A binder for this site on 6-carboxy-5,6,7,8-tetrahydropterin synthase from Limosilactobacillus had to reconcile two kinds of chemistry. The target's helices offered leucine, isoleucine and valine side chains, which favor hydrophobic partners, while amides and charged groups lay around them and needed either hydrogen bonds or access to water.

The target sequence was: MENELYKLSFFVNASHMVNINGKLSSKHPHTFEIVCYIKSKGFVAFEEMENNINQILNQLNNHYLNELDAFKEKNPTLENISRLLFKVIGINLESIRCNLVRIEVSESPVRSFVIDNQK

The starting design, a 64-residue minibinder, was: MVNVDKLTDEEVEKLYKEYIEFAKKNGIPVFEFGKTKSVRDQLKFGVKQLEVDGYEKEPPKSLR

A model of the two together, with the target as the first chain:
């Protein structure tokens, strides 16, 4: 019945341009906050989870997201960044017996997108 | 999809190259892990990514 989760927060500095009505906006730098809610099978150290997640986040950090292969076919909107991270961080966490239950991705202190998979 | 844990190291090396080619052809992002993952673990990551993206219904022949 109780759902016990680890909560880990990360920061990623990245920039992106988004398409608005057929015209690209200017390049916008952000400090994204990535919050992961994780369920483990047995004991997993915080450092192990942190290192695992950073294997993914380091590939976005200090990058212009529009030039990454991950965003060739999809604009790097807050929503699409969140969907990508939920998928790939989730896959990577499984290798250390962990499941990503929820992700919150913030492009500013007041603008966030949340994906929650509790099933 | 293929059970990577049951493959020999030689099969893993071959299938990883085929996975990379398949991913490039289909516009599937490839994440680089360098020395933090063995080739076997990188293949496991890639195969799982294909499963999540729905390719298990039409998997490449080498990854079945």

All structures and outcomes described here were computed, and none was measured in an experiment.

The starting binder met the target with a loop and its second helix. From the loop, F31 lay against target I56, Q59, L84 and V88, and F33 against target Q55 and I56. From the helix, F45 covered target I56, V88, I91 and N92, while binder K48 and D53 formed salt bridges with target E94 and K87, respectively. Each mutant was made from the running best and compared with it.

The first mutant combined K37->D and F45->Y, and it ranked far worse. Binder K37 had hydrogen-bonded to target N92, close to the hydrophobic patch under binder F45. The mutant could not be placed reliably, so its new contacts were unknown. Aspartate shortens the side chain and reverses its charge, while tyrosine brings a hydroxyl that is costly to bury without a partner. Either could have been responsible.

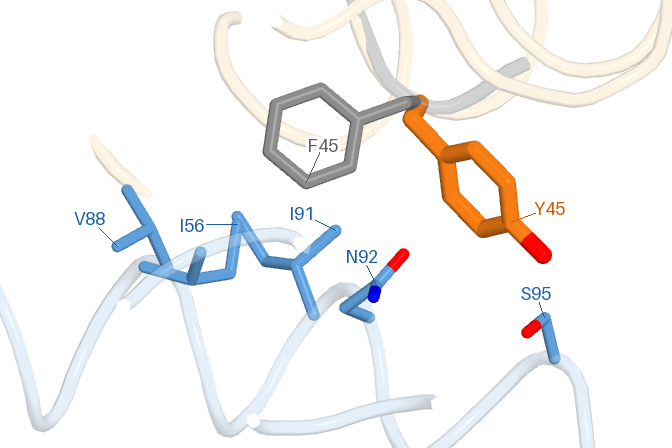
F45->Y is overlaid on the earlier pose near target I56, V88, I91 and N92, with the old side chain gray, the new one orange and target residues blue. Each close-up shows one of several predicted models, with close polar atoms joined by dashes; the discussion ignores those that don't recur across predictions.

E32->Y with T36->V ranked better. Binder position 32 kept its backbone hydrogen bond to target Q59, a bond that needs no particular side chain. Binder T36 had only grazed target Q55, whereas valine settled against it, and binder P29 gained contact with target L84. Exchanging threonine's hydroxyl for a methyl plausibly suited the aliphatic stem of the glutamine, although neither substitution was tested alone. Both entered the running best.

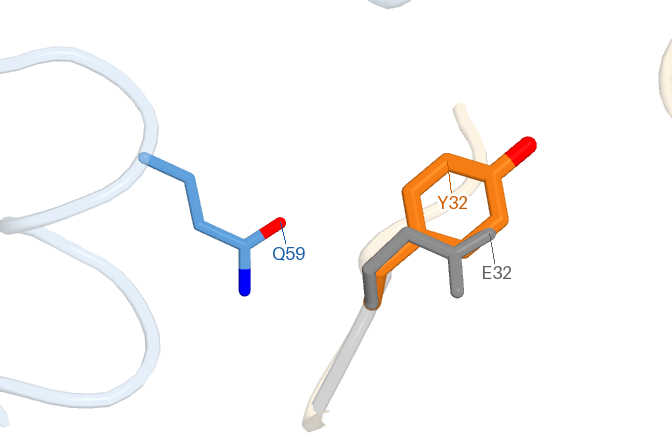
E32->Y is shown beside target Q59.

The pairing of K37->R and F45->Y ranked far worse and gave no dependable model of the complex. Arginine preserved the positive charge of binder K37 and could in principle still have donated a hydrogen bond to target N92. Suspicion therefore fell on the tyrosine shared with the first mutant, facing target I56, V88 and I91, though a strict need for lysine remained possible.

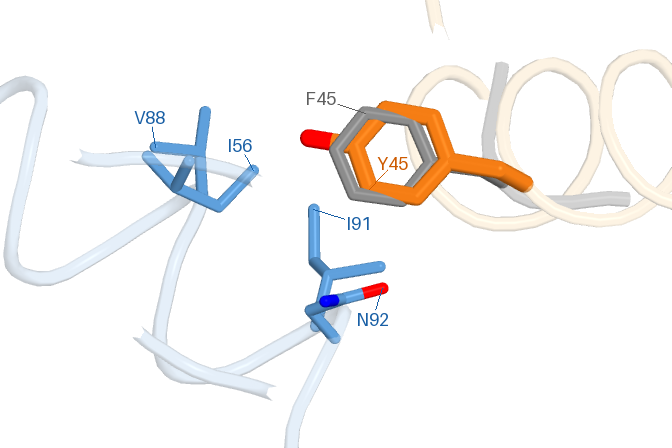
F45->Y is shown with target I56, V88, I91 and N92.

A mutant carrying F31->M and Q49->R also ranked far worse, with its position on the target unresolved. Binder F31 had spread a rigid ring over target I56, Q59, L84 and V88, which flexible methionine might have covered less well. Binder Q49 had rested on target I91, and arginine there would have brought a positive charge near target K87. The two effects could not be separated.

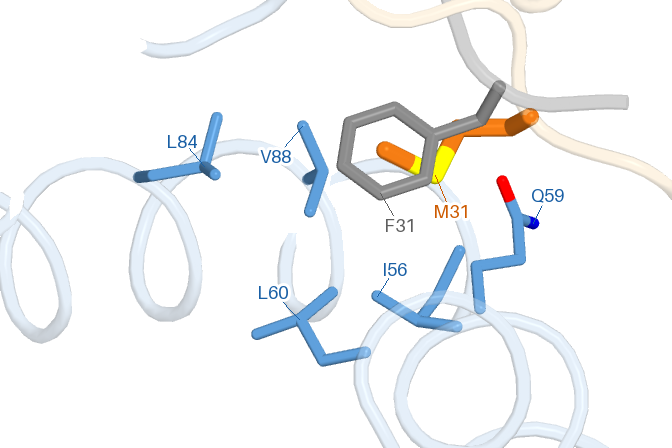
F31->M is shown among target I56, Q59, L60, L84 and V88.

With G27->L and Q49->F, the design ranked better. Leucine gave the binder loop a side chain to lay against target E73, which glycine had scarcely reached. On the binder helix, Q49 had touched only target I91, but phenylalanine extended across L84, K87, V88 and I91. Binder F31 also reached target L60, while binder D53 lost some packing against target K87. An aromatic ring suits such a surface, including the lysine's hydrocarbon stem, so wider hydrophobic coverage was a likely explanation. The credit belonged to the pair, and both were carried forward.

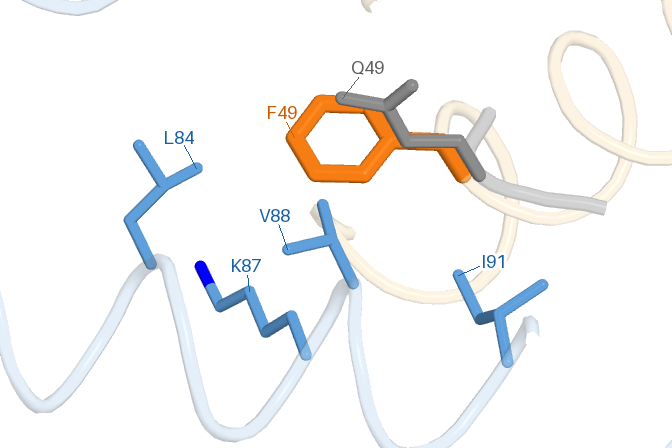
Q49->F is shown with target L84, K87, V88 and I91.

F33->Y together with F45->V ranked far worse, and no trustworthy pose emerged. Both binder phenylalanines had leaned on target I56. One gained a polar hydroxyl, and the other shrank to a branched side chain probably too short to span target I56, V88 and I91. Remaining hydrophobic does not guarantee that a residue fills the same space.

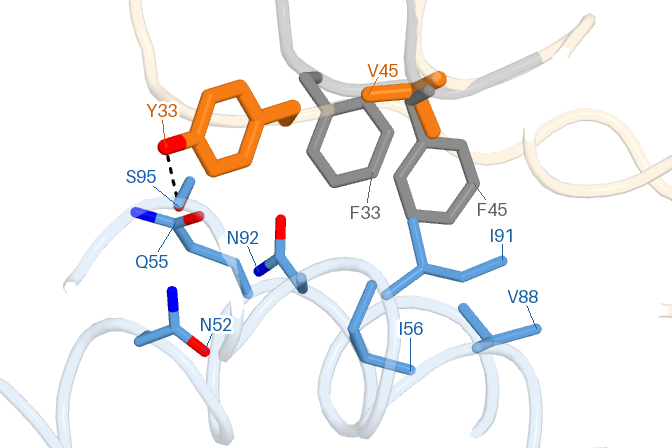
F33->Y and F45->V are shown near target Q55, I56, V88, I91 and N92.

On its own, K57->E ranked far worse. In the running best, binder K57 formed a salt bridge with target E73, and the mutant had no reliable placement. The loss could be assigned to this substitution, most simply because it removed an attraction and set an acid opposite another acid.

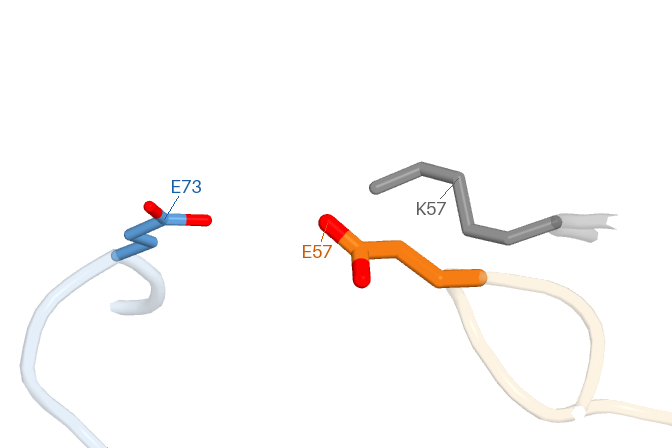
K57->E is shown with target E73.

Combining F33->G with K48->Y gave a mutant that ranked far worse and could not be docked with confidence. Glycine removed the binder ring that had covered target Q55 and I56, and it may also have loosened the loop. Tyrosine replaced binder K48, whose flexible chain had lain along target I91, with a stiff, uncharged ring. Either change could have disturbed the fit.

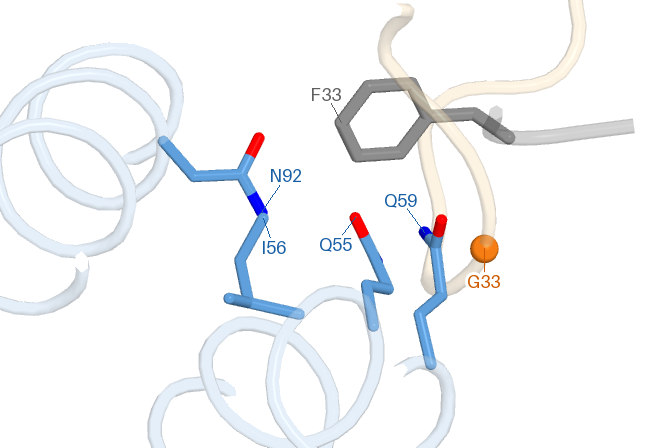
F33->G is overlaid on the earlier pose near target Q55, I56, Q59 and N92.

Y32->L and K48->F together ranked far worse, leaving the arrangement of the complex uncertain. Binder Y32 had bonded to target Q59 through its backbone, which leucine could also supply, and phenylalanine might have seemed a reasonable neighbor for target I91. The earlier contacts did not explain this result.

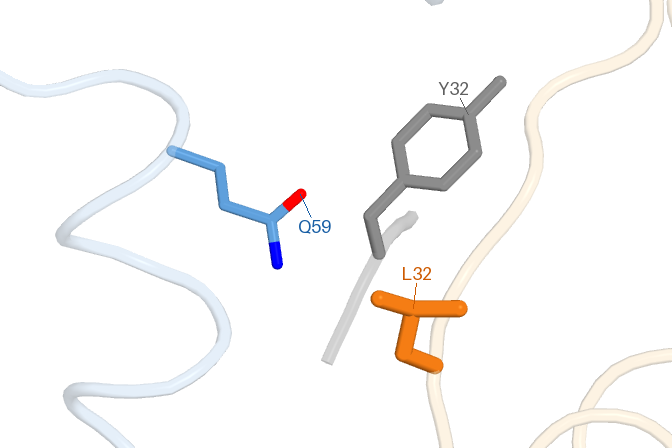
Y32->L is overlaid on the earlier pose beside target Q59.

The mutant with F31->L and F45->W ranked far worse and lacked a credible pose. The original binder rings had shared target I56 and V88 between them. Leucine offered less surface and tryptophan demanded more room, so a gap, a clash or both may have resulted. Shrinking one hydrophobic residue while enlarging another need not balance out.

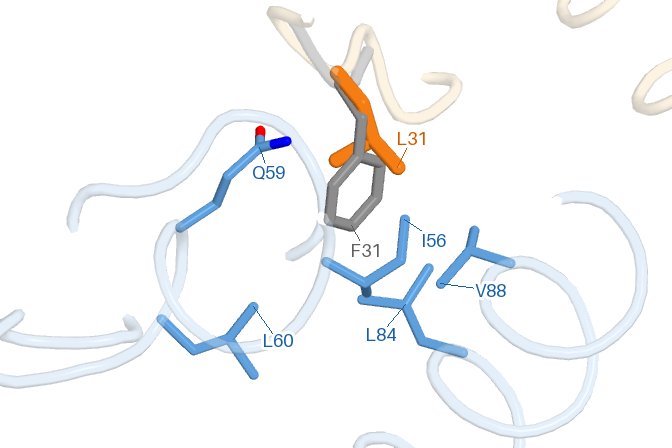
F31->L is shown among target I56, Q59, L60, L84 and V88.

L27->G plus S38->D ranked far worse, again without a settled pose. Returning to glycine removed the binder side chain that had rested on target E73, while binder S38 had made no lasting target contact. Earlier designs had docked with glycine at position 27, so the aspartate may have contributed, perhaps by altering the binder's own structure or charge.

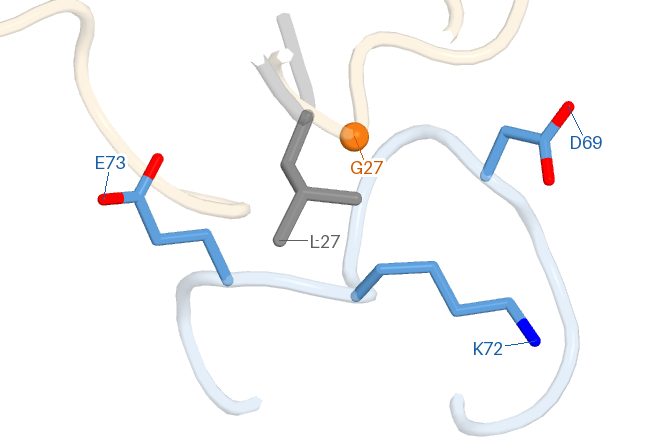
L27->G is overlaid on the earlier pose near target D69, K72 and E73.

When L27->V was joined with F33->H, the mutant ranked far worse, and the prediction could not locate it reliably on the target. Valine shortened the binder's reach toward target E73. Histidine kept a flat ring at binder position 33, but a smaller and more polar one, presumably a poorer partner for target I56. The share of each was unknown.

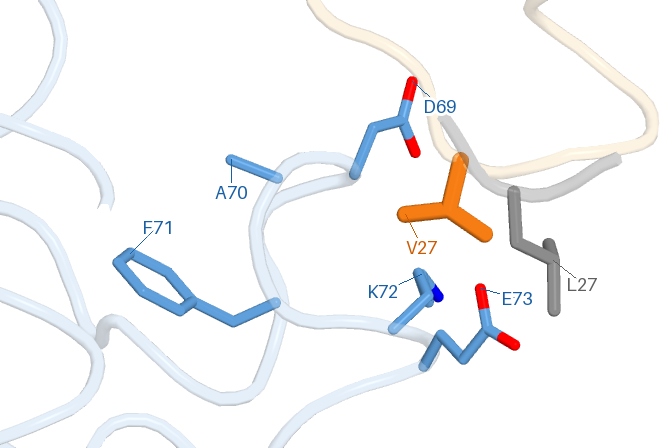
L27->V is overlaid on the earlier pose near target D69, A70, K72 and E73.

The single substitution F45->M ranked far worse. Binder F45 had covered target I56, V88, I91 and N92, and with methionine no convincing complex was predicted. Since methionine is also hydrophobic, the patch appeared to need the size and flat shape of a phenyl ring. That reading also fitted the mutants with tyrosine, valine or tryptophan here, although each had carried a second substitution.

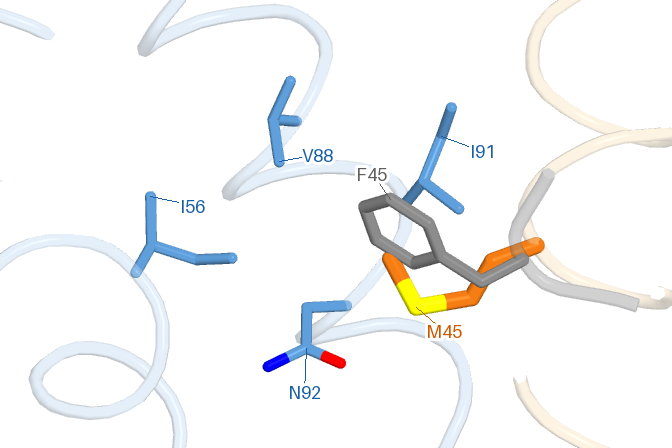
F45->M is shown with target I56, V88, I91 and N92.

V30->M, also made alone, ranked better. Binder V30 had no persistent target contact, and methionine only brushed target D69 and A70. The larger changes were next door: binder F31 reached target A70, and binder Y32 both lay against target D69 and hydrogen-bonded to it, while binder F45 lost contact with target N92. The methionine therefore seemed to act indirectly, by adjusting how the loop sat. This mutant became the running best.

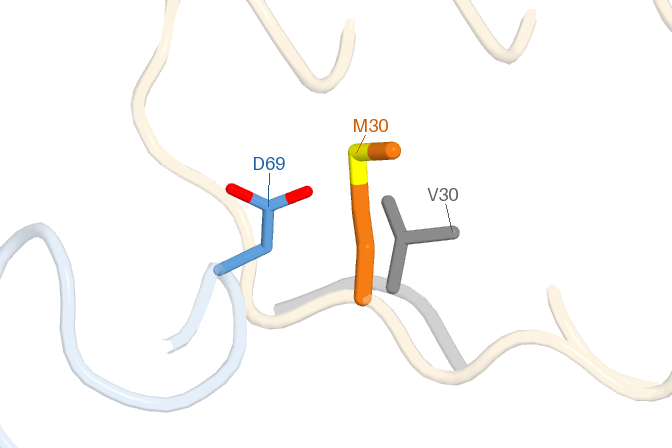
V30->M is shown beside target D69.

By itself, F33->L ranked far worse. Where binder F33 had pressed against target Q55 and I56, leucine made a backbone hydrogen bond to Q55. Binder F45 regained target N92, and binder E56 formed a salt bridge with target K74, but binder F31 lost target A70 and binder Y32 lost its hold on target D69. The new polar contacts evidently did not compensate. A phenyl ring at position 33 seemed to support the seating of the loop, consistent with the earlier tyrosine, glycine and histidine mutants.

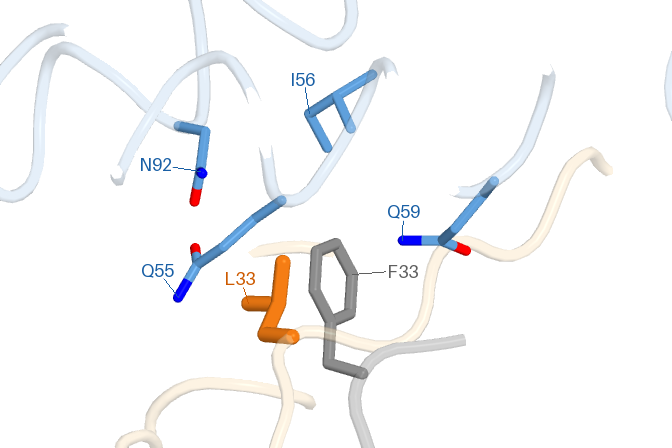
F33->L is shown with target Q55, I56, Q59 and N92.

F31->W accompanied by K57->Y ranked far worse. The tryptophan occupied much the same patch as binder F31, touching target L60 in place of A70, while the tyrosine gave up the salt bridge to target E73 and found no stable partner. Binder F45 recovered target N92, but binder P29 lost target L84 and binder Y32 lost target D69. The bulkier ring may have displaced the loop, though the missing salt bridge could also have explained the decline.

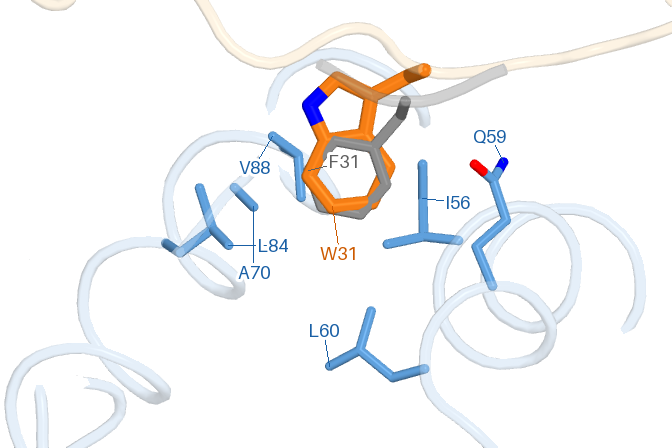
F31->W is shown among target I56, Q59, L60, A70, L84 and V88.

A mutant bearing Y32->F and K48->W ranked far worse, and its binding mode remained undetermined. Phenylalanine lacked the hydroxyl of binder Y32, the likely donor to target D69, while tryptophan put a bulky ring where binder K48 had lain along target I91. Every aromatic residue tried at position 48 had accompanied a large drop, but never as the only substitution.

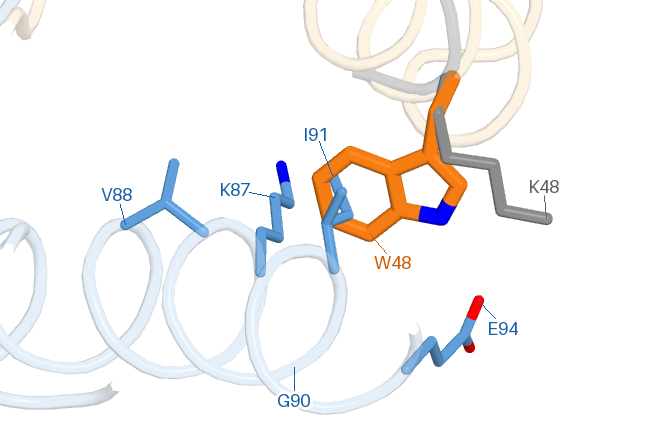
K48->W is overlaid on the earlier pose near target K87, V88, I91 and E94.

F31->W paired with K57->L ranked far worse, and the binder shifted on the target. The tryptophan left the hydrophobic patch to contact and hydrogen-bond with target Q55, while the leucine lay against target K87 and I91, without the former salt bridge to E73. Binder P29 and F49 both lost target L84, and binder Y32 no longer rested on target D69. The new contacts thus reflected a different pose, which either substitution might have caused.

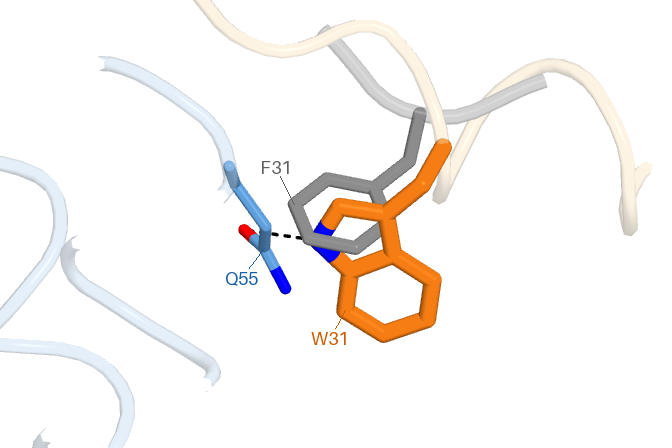
F31->W is shown near target Q55, with the old binder overlaid on the new pose.

The best design overall was the V30->M mutant, which also carried G27->L, E32->Y, T36->V and Q49->F. It ranked far better than the starting design and had a confidently predicted interface.

Its sequence was: MVNVDKLTDEEVEKLYKEYIEFAKKNLIPMFYFGKVKSVRDQLKFGVKFLEVDGYEKEPPKSLR

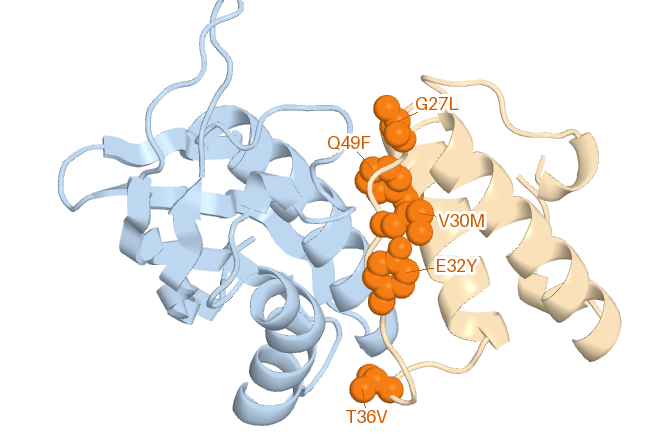
The whole final complex is shown with the target pale blue, the binder pale orange and the side chains that differ from the start as orange spheres.

For this target, the predictions favored phenylalanines at binder positions 31, 33, 45 and 49, together covering target I56, L84, V88 and I91. The evidence was most direct at 33 and 45, where even a lone hydrophobic replacement was expected to weaken binding greatly. Around that core, they favored nonpolar side chains on the binder loop: leucine at 27 against target K72 and E73, methionine at 30, and valine at 36 against target Q55.

The preferred polar contacts came from binder Y32 to target Q59 and D69, from binder K37 to target N92, from binder D53 to target K87, and from binder K57 to target E73. The predictions argued against an acid at binder position 57, against resizing the core rings or making them more polar and, less certainly, against aromatic residues in place of binder K48. The mutants that ranked better had all added nonpolar surface at lightly engaged positions while leaving the original phenylalanines intact.